Reading the interface of a minibinder on a mycobacterial DNA-binding protein

The starting design is a helical minibinder of 93 residues that lays its third and fourth helices against the target, a DNA-binding protein from Mycobacteriaceae (possibly just one domain of it). Every structure and binding outcome here comes from computation rather than experiment.

Target sequence: MTHSPEYESLKHASNRTGISVWTLREKIASGELRAYRFSDKPGAAIRVRRVDVDALFKPVIPDTIYAGQRRK

Starting design: SRLLRYLRRFIRNMQRGFRRRGVELSPDLVRSGSRFLTREALARGLSVAVFVDFLRFLRRQDPSLDVRIAKEVFADVLNEQEEEAEREEQQQQ

Co-folded model of the target and the binder:
């Protein structure tokens, strides 16, 4: 089974998910995605948790159920 | 200071990134952008939000700036400078 690291760079997350690096930065800036730095030095690398990036993808309801075209 | 050196390097690399893509930023835009970025970074640190706000600032000052190009340039420069900082820390260990 392939193992992915718990924390990853924005570039790695972008390559893995197809979400652009700049979109990931925008999500971090808005608070939608939490970011971590392992140093106080200016420009220290930013990491994100793999599971938090994956959570940016919202589930699609399996059938085509819409508020205006309900199956009830 | 390390912050000011980081910011000067960012501005230089940003200009280079735009130039590689056929975009020359006006001297006035670079000057005003540098002042904005420095002021924000001194007040707020090098947070992700500061760079997002900086891109928005440049777009407000020059509405002809191509958004897709600017996003690519900023992402590339930030990633490069983060990788450089990480390499320097590993070499100090």
């Amino acid at each position: 089974m392939t193992h992915s690291p718990e924390y990853e760079s924005l570039k790695h997350a972008s390559n893995r998910t197809g979400i652009s690096v700049w979109t990931l930065r925008e999500k971090i800036a808005s608070g939608e995605l939490r970011a971590y730095r392992f140093s106080d030095k200016p420009g220290a690398a930013i990491r994100v948790r793999r599971v938090d990036v994956d959570a940016l993808f919202k589930p699609v309801i399996p059938d085509t159920i819409y508020a205006g075209q309900r199956r009830k | 200071s390390r912050l000011l050196r980081y910011l000067r390097r960012f501005i230089r690399n940003m200009q280079r990134g735009f130039r590689r893509r056929g975009v020359e930023l006006s001297p006035d835009l670079v000057r005003s952008g540098s002042r904005f970025l420095t002021r924000e970074a001194l007040a707020r640190g090098l947070s992700v939000a500061v760079f997002v706000d900086f891109l928005r600032f440049l777009r407000r000052q020059d509405p002809s700036l191509d958004v897709r190009i600017a996003k690519e340039v900023f992402a590339d420069v930030l990633n490069e400078q983060e990788e450089e900082a990480e390499r320097e820390e590993q070499q100090q260990q």

The binder's V52 and L55 on helix 3, with K71 and F74 on helix 4, gather around the target's W22. Along the same target helix, binder A75 rests on V21, L78 on R25, and V48 on R25 and I28. Farther down helix 4, binder E82 and E86 form salt bridges with target R25 and R47 respectively, and E89 hydrogen-bonds to target S39. Helix 1 and the binder's loop residue L46 meet the target loop around P42. This design is the initial template, meaning the best design so far, on which each variant is built.

E86K, on helix 4, is predicted to be severely damaging. The glutamate pairs with target R47, and with lysine there the binder has no reliable placement. A positive charge facing the arginine is the likely trouble.

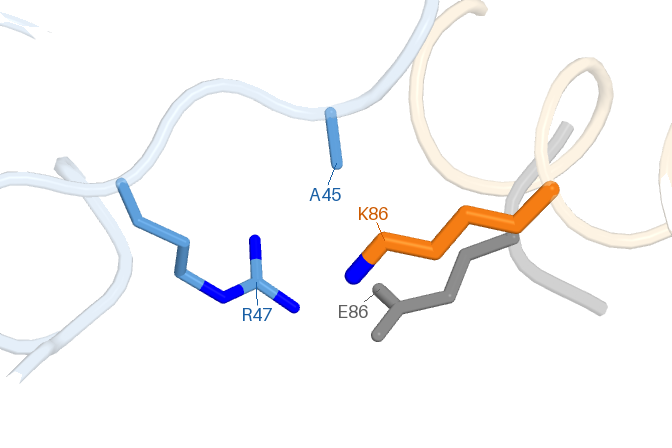
E86K is overlaid on the template's pose near target A45 and R47, with the old side chain gray, the new one orange and target residues blue. These views use one predicted model apiece and draw its polar contacts as dashes; the discussion ignores those that don't recur across predictions.

With K71M, predicted affinity decreases sharply. The lysine lies against target W22, and although methionine is similar in length, the modelled complex becomes uncertain. A positive group can interact favorably with an aromatic ring, so the charge may matter here.

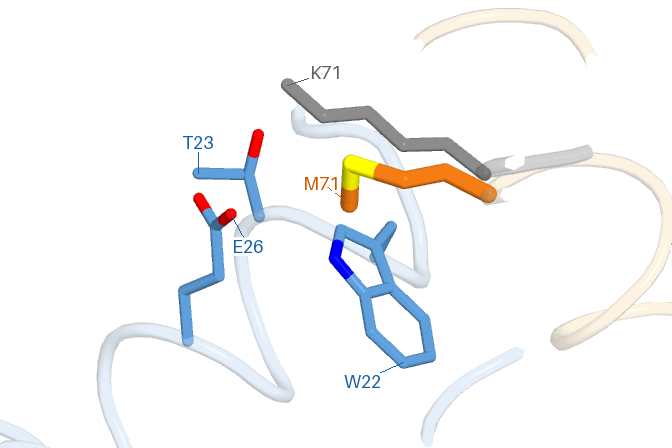
K71M is superimposed on the template's pose beside target W22, T23 and E26.

A75K gives a far poorer predicted binder. The alanine's methyl group sits against target V21, and the variant finds no convincing position. A long, charged side chain probably fits badly so close to the valine.

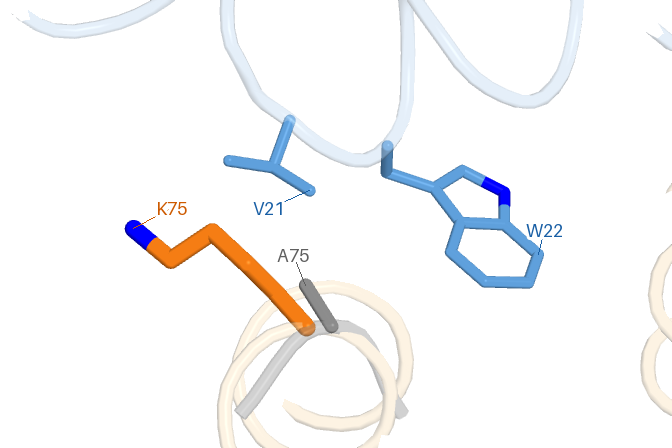
A75K is laid onto the template's pose with target V21 and W22.

The combination L46F/E83T/E89S is predicted to bind much more weakly. In the template, L46 makes a backbone hydrogen bond with target R37 and leans on P42, E83 grazes target K11, and E89 hydrogen-bonds to target S39. The variant has no trustworthy pose, and the loss cannot be assigned to any one change.

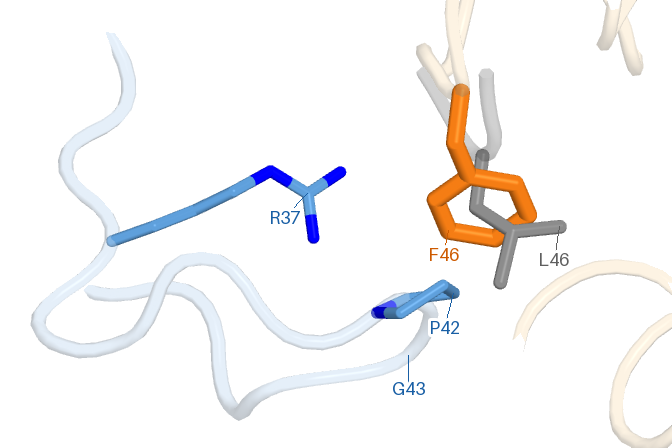
L46F is shown with target R37, P42 and G43.

L3F, on helix 1, is predicted to be very damaging. The leucine only brushes target P42, yet with phenylalanine the binder's placement is in doubt. So marginal a contact does not explain the result.

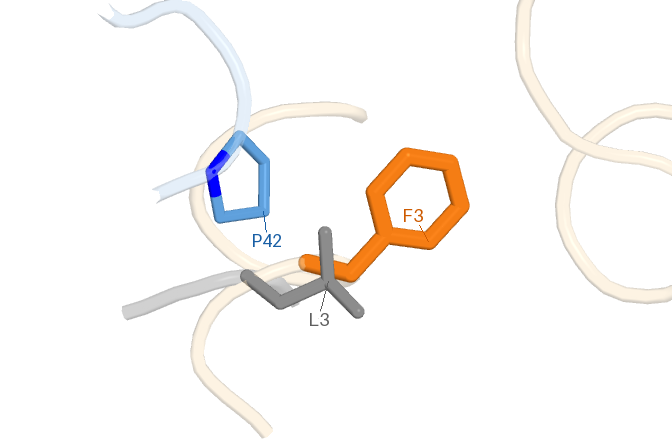
L3F appears beside target P42.

For F74Y, predicted affinity decreases greatly. The phenylalanine belongs to the cluster around target W22, and the tyrosine variant yields no dependable complex. The only addition is a hydroxyl, which may be costly to bury there without a hydrogen-bond partner.

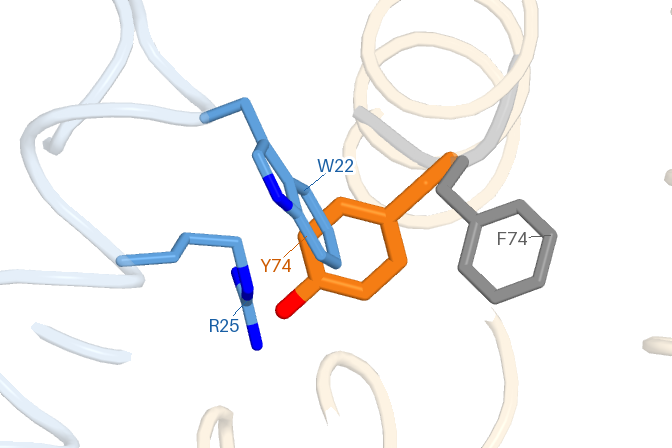
F74Y is overlaid on the template's pose next to target W22 and R25.

E82A is a poorer predicted binder. The glutamate bridges to target R25 and lies against A45, whereas alanine has neither its charge nor its reach. The new pose is uncertain, but losing the ion pair is a plausible cause.

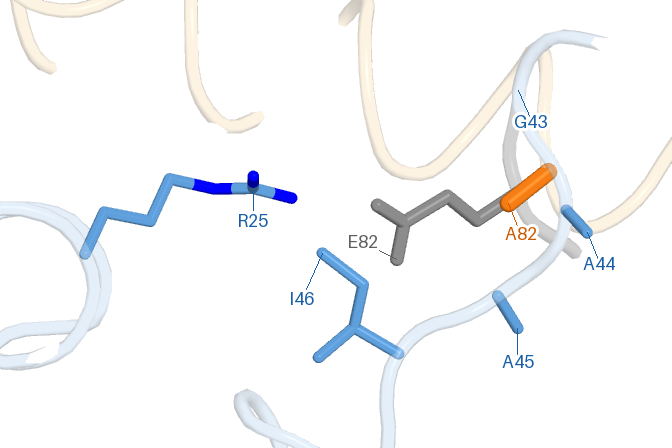
E82A is drawn among target R25, G43, A44, A45 and I46.

At the same position, E82K is predicted to bind far more weakly. Again no clear arrangement emerges. Lysine both removes the partner of target R25 and brings a like charge toward it, which could explain why it costs more than alanine.

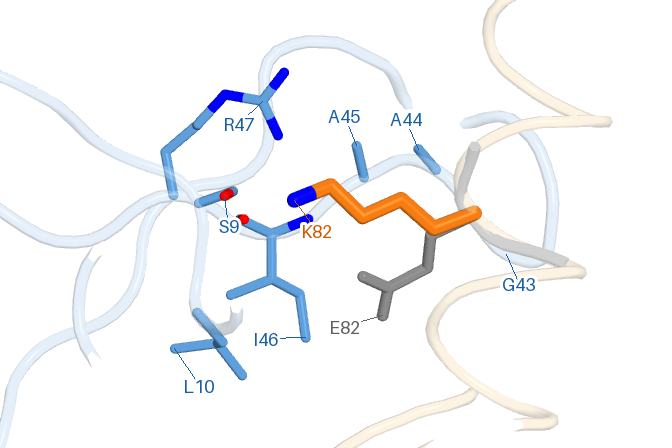
E82K is superimposed on the template's pose near target S9, L10 and the stretch from G43 to R47.

V48F/L78P/E86D is predicted to be damaging. Template V48 and L78 both lie on target R25, while E86 pairs with target R47. The variant cannot be placed with confidence. Crowding by phenylalanine, a proline disrupting helix 4 and the shorter reach of aspartate are all possible causes.

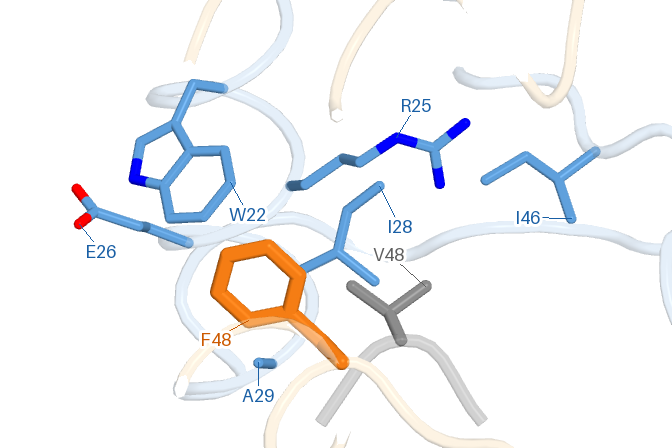
V48F is shown with target W22, R25, E26, I28, A29 and I46.

With L3A/L46Y/L78F, predicted affinity decreases. Binder L3 and L46 sit by target P42, and L78 rests on target R25. The new aromatic rings may be too bulky for these leucine sites, but the pose is unresolved and the effects cannot be separated.

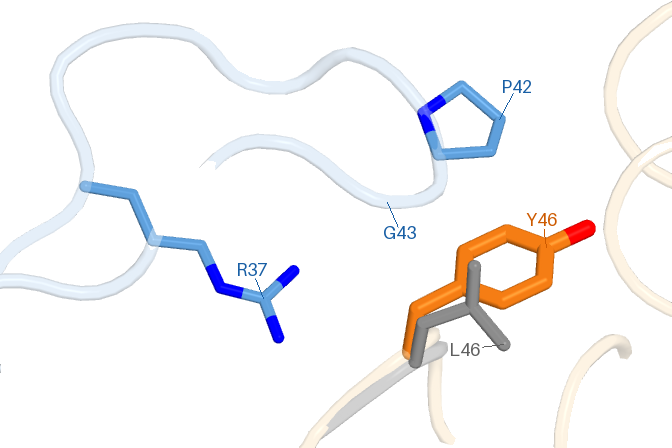
L46Y appears with target R37, P42 and G43.

E82D is predicted to be advantageous. Aspartate keeps the salt bridge to target R25 and the contact with A45, and binder A85 now settles against target A44. A shorter acid may let helix 4 approach the target loop more closely while preserving the charge pair. This variant becomes the template.

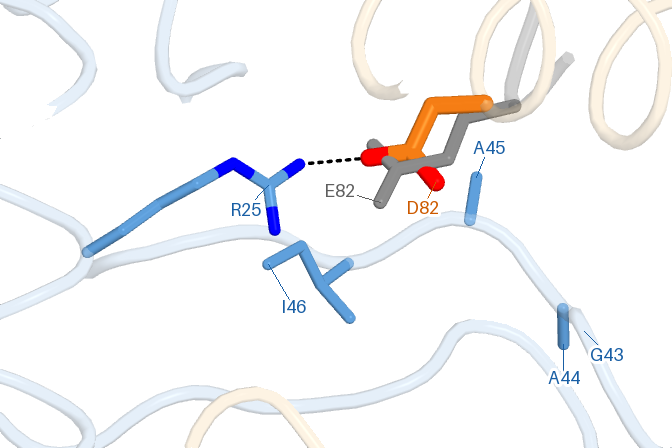
E82D is drawn among target R25, G43, A44, A45 and I46.

S47N, in the loop before helix 3, is predicted to bind more weakly than the new template. The serine makes only glancing contact with target R37, and the variant has no well-defined pose. The contacts offer no clear explanation.

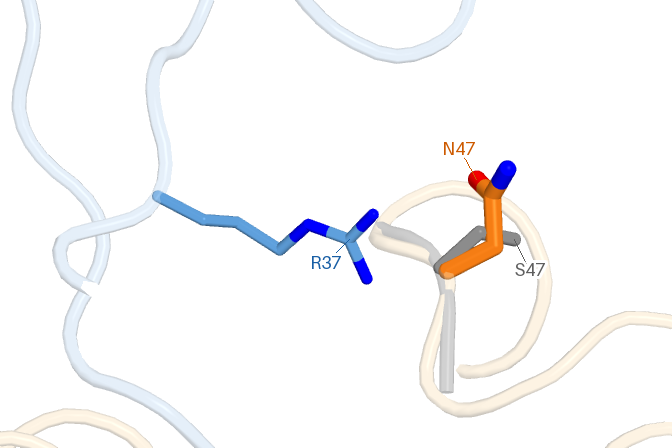
S47N is shown beside target R37.

Next door, L46R is a much poorer predicted binder. The leucine lies on target P42 and has a backbone hydrogen bond with R37. The variant's placement is unreliable, perhaps because it brings a positive charge to a target loop that already carries R37 and K41.

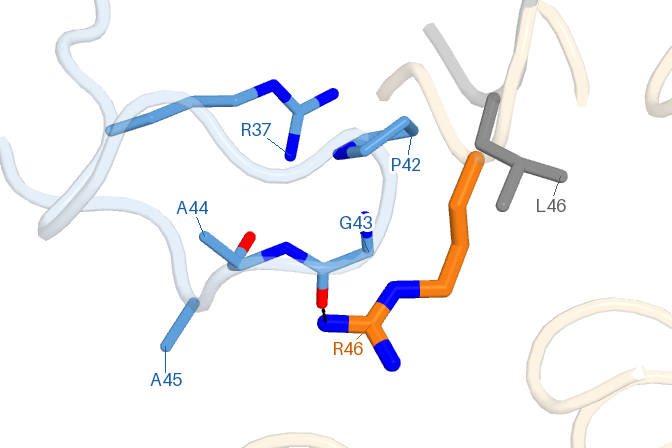
L46R appears with target R37 and the stretch from P42 to A45.

A75S is predicted to be tolerated, with essentially no change in affinity. Where alanine rests on target V21, serine lightly touches V21, W22 and R25, and binder D82 gains a hydrogen bond to the backbone of target I46. A small polar group seems to fit without net benefit, so the template keeps its alanine.

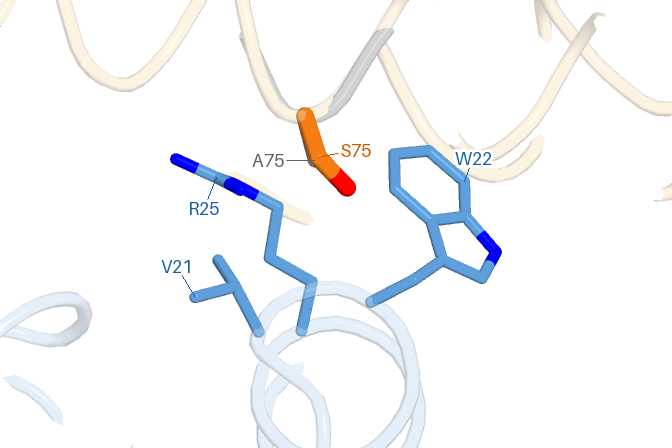
A75S is shown with target V21, W22 and R25.

With K71R/A75S/E86L, predicted affinity increases greatly. R71 stays on target W22 and S75 on target V21, while L86 gives up the salt bridge to target R47 and lies against F38, a natural partner for a hydrophobic side chain. Binder D82 takes over the pairing with R47 and hydrogen-bonds to the backbone of target I46. Since A75S alone makes little difference, the gain probably involves K71R, E86L or the combination, but neither change is isolated. All three are carried into the template.

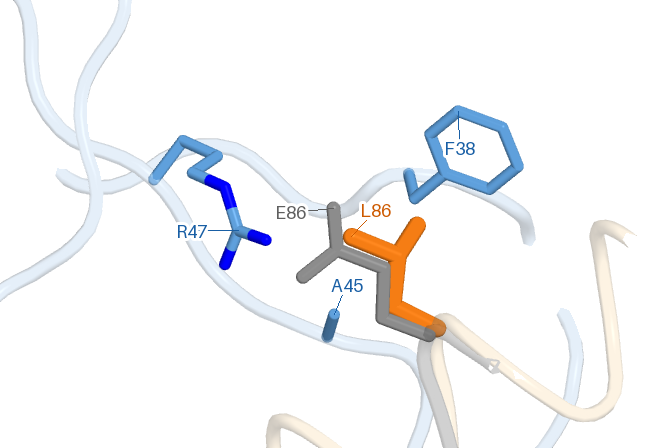
E86L is drawn with target F38, A45 and R47.

N79E is predicted to bind more tightly. In the current template the asparagine hydrogen-bonds to target R25. Glutamate turns this into a salt bridge, lies against target V21 and hydrogen-bonds to the backbone of target K11. Its charge and extra length both appear to suit the site, and the change joins the template.

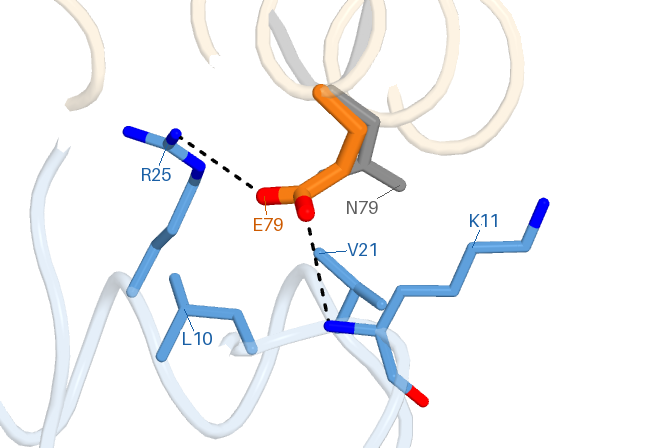
N79E appears among target L10, K11, V21 and R25.

A49E, on helix 3, leaves predicted affinity about the same. Both side chains rest on target A29, and the acid gains no charged partner, which suggests it has little to add here. The template retains A49.

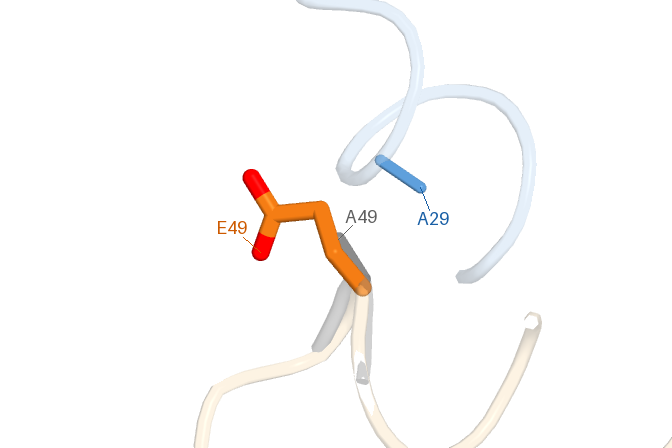
A49E is shown beside target A29.

V48P/S75R/E79D is predicted to be highly damaging. In the template, V48 covers target R25 and I28, S75 touches target V21, and E79 reaches target K11, V21 and R25. The variant has no credible pose. Arginine at 75 recalls the long, positive lysine tried there, but proline in helix 3 or the shortened acid could also be responsible.

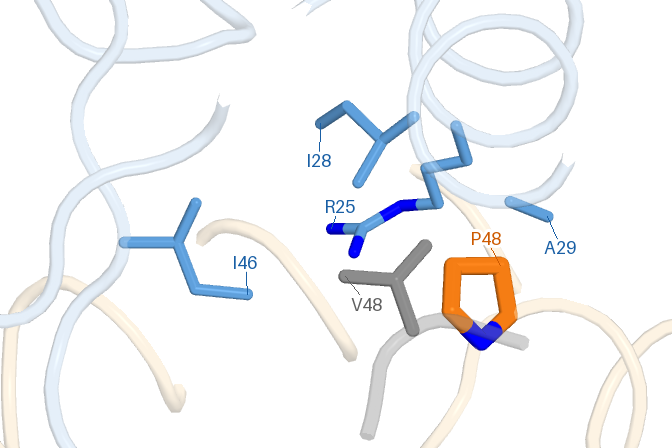
V48P is drawn with target R25, I28, A29 and I46.

A49Q/F51S/L78K is a far poorer predicted binder. Template A49 sits on target A29, F51 skims target W22, and L78 lies along target R25. The variant's position is again uncertain. Lysine may repel R25, and losing the phenylalanine may loosen the binder's own packing, though neither idea is tested alone.

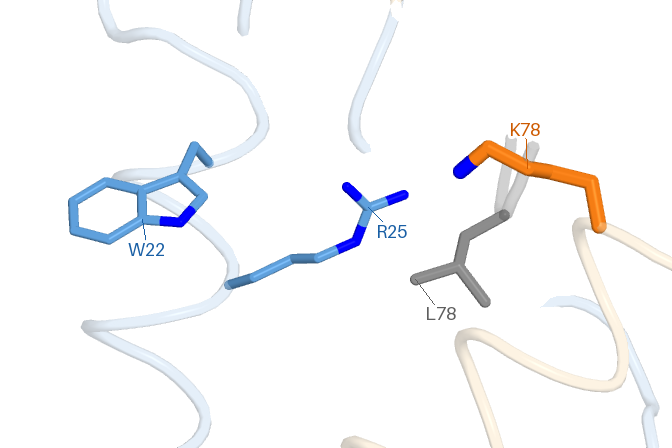
L78K appears with target W22 and R25.

The best design overall carries K71R/A75S/N79E/E82D/E86L, all on helix 4. It is a far better predicted binder than the starting design, and its interface is modelled with confidence.

Final design: SRLLRYLRRFIRNMQRGFRRRGVELSPDLVRSGSRFLTREALARGLSVAVFVDFLRFLRRQDPSLDVRIAREVFSDVLEEQDEEALREEQQQQ

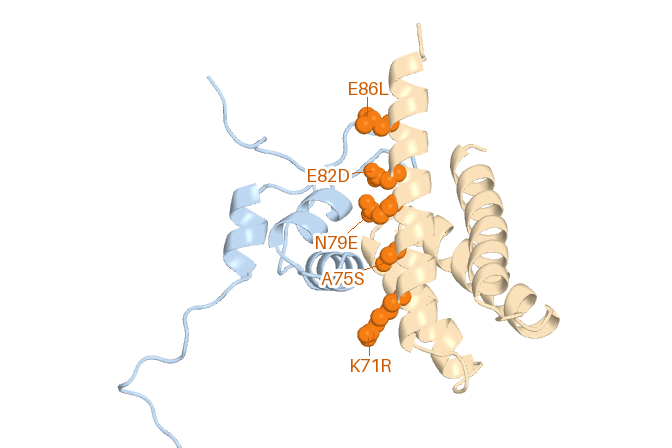
The whole final complex is shown with the target pale blue, the binder pale orange and the side chains that differ from the start as orange spheres.

The predictions favor a binder that surrounds the target's W22 with nonpolar side chains and offers acids to its arginines. Around W22, that means binder V52, L55 and F74, with a long, positive residue at 71. Binder V48 and L78 lie along target R25, and position 75 should stay small, as alanine or serine, against target V21. In the final complex, glutamate at binder position 79 pairs with target R25, and aspartate at 82 engages target R47 and the backbone of I46. With R47 paired this way, position 86 can be a leucine against target F38.

The predictions argue against positive side chains at binder positions 46, 75, 82 and 86, and against removing the acid at 82. They also disfavor methionine at 71, tyrosine at 74 and, for less evident reasons, phenylalanine at 3 and asparagine at 47. Proline or phenylalanine at 48 or 78, lysine at 78 and aromatic rings at 46 appear only in combinations predicted to bind more weakly, so the case against each is less certain.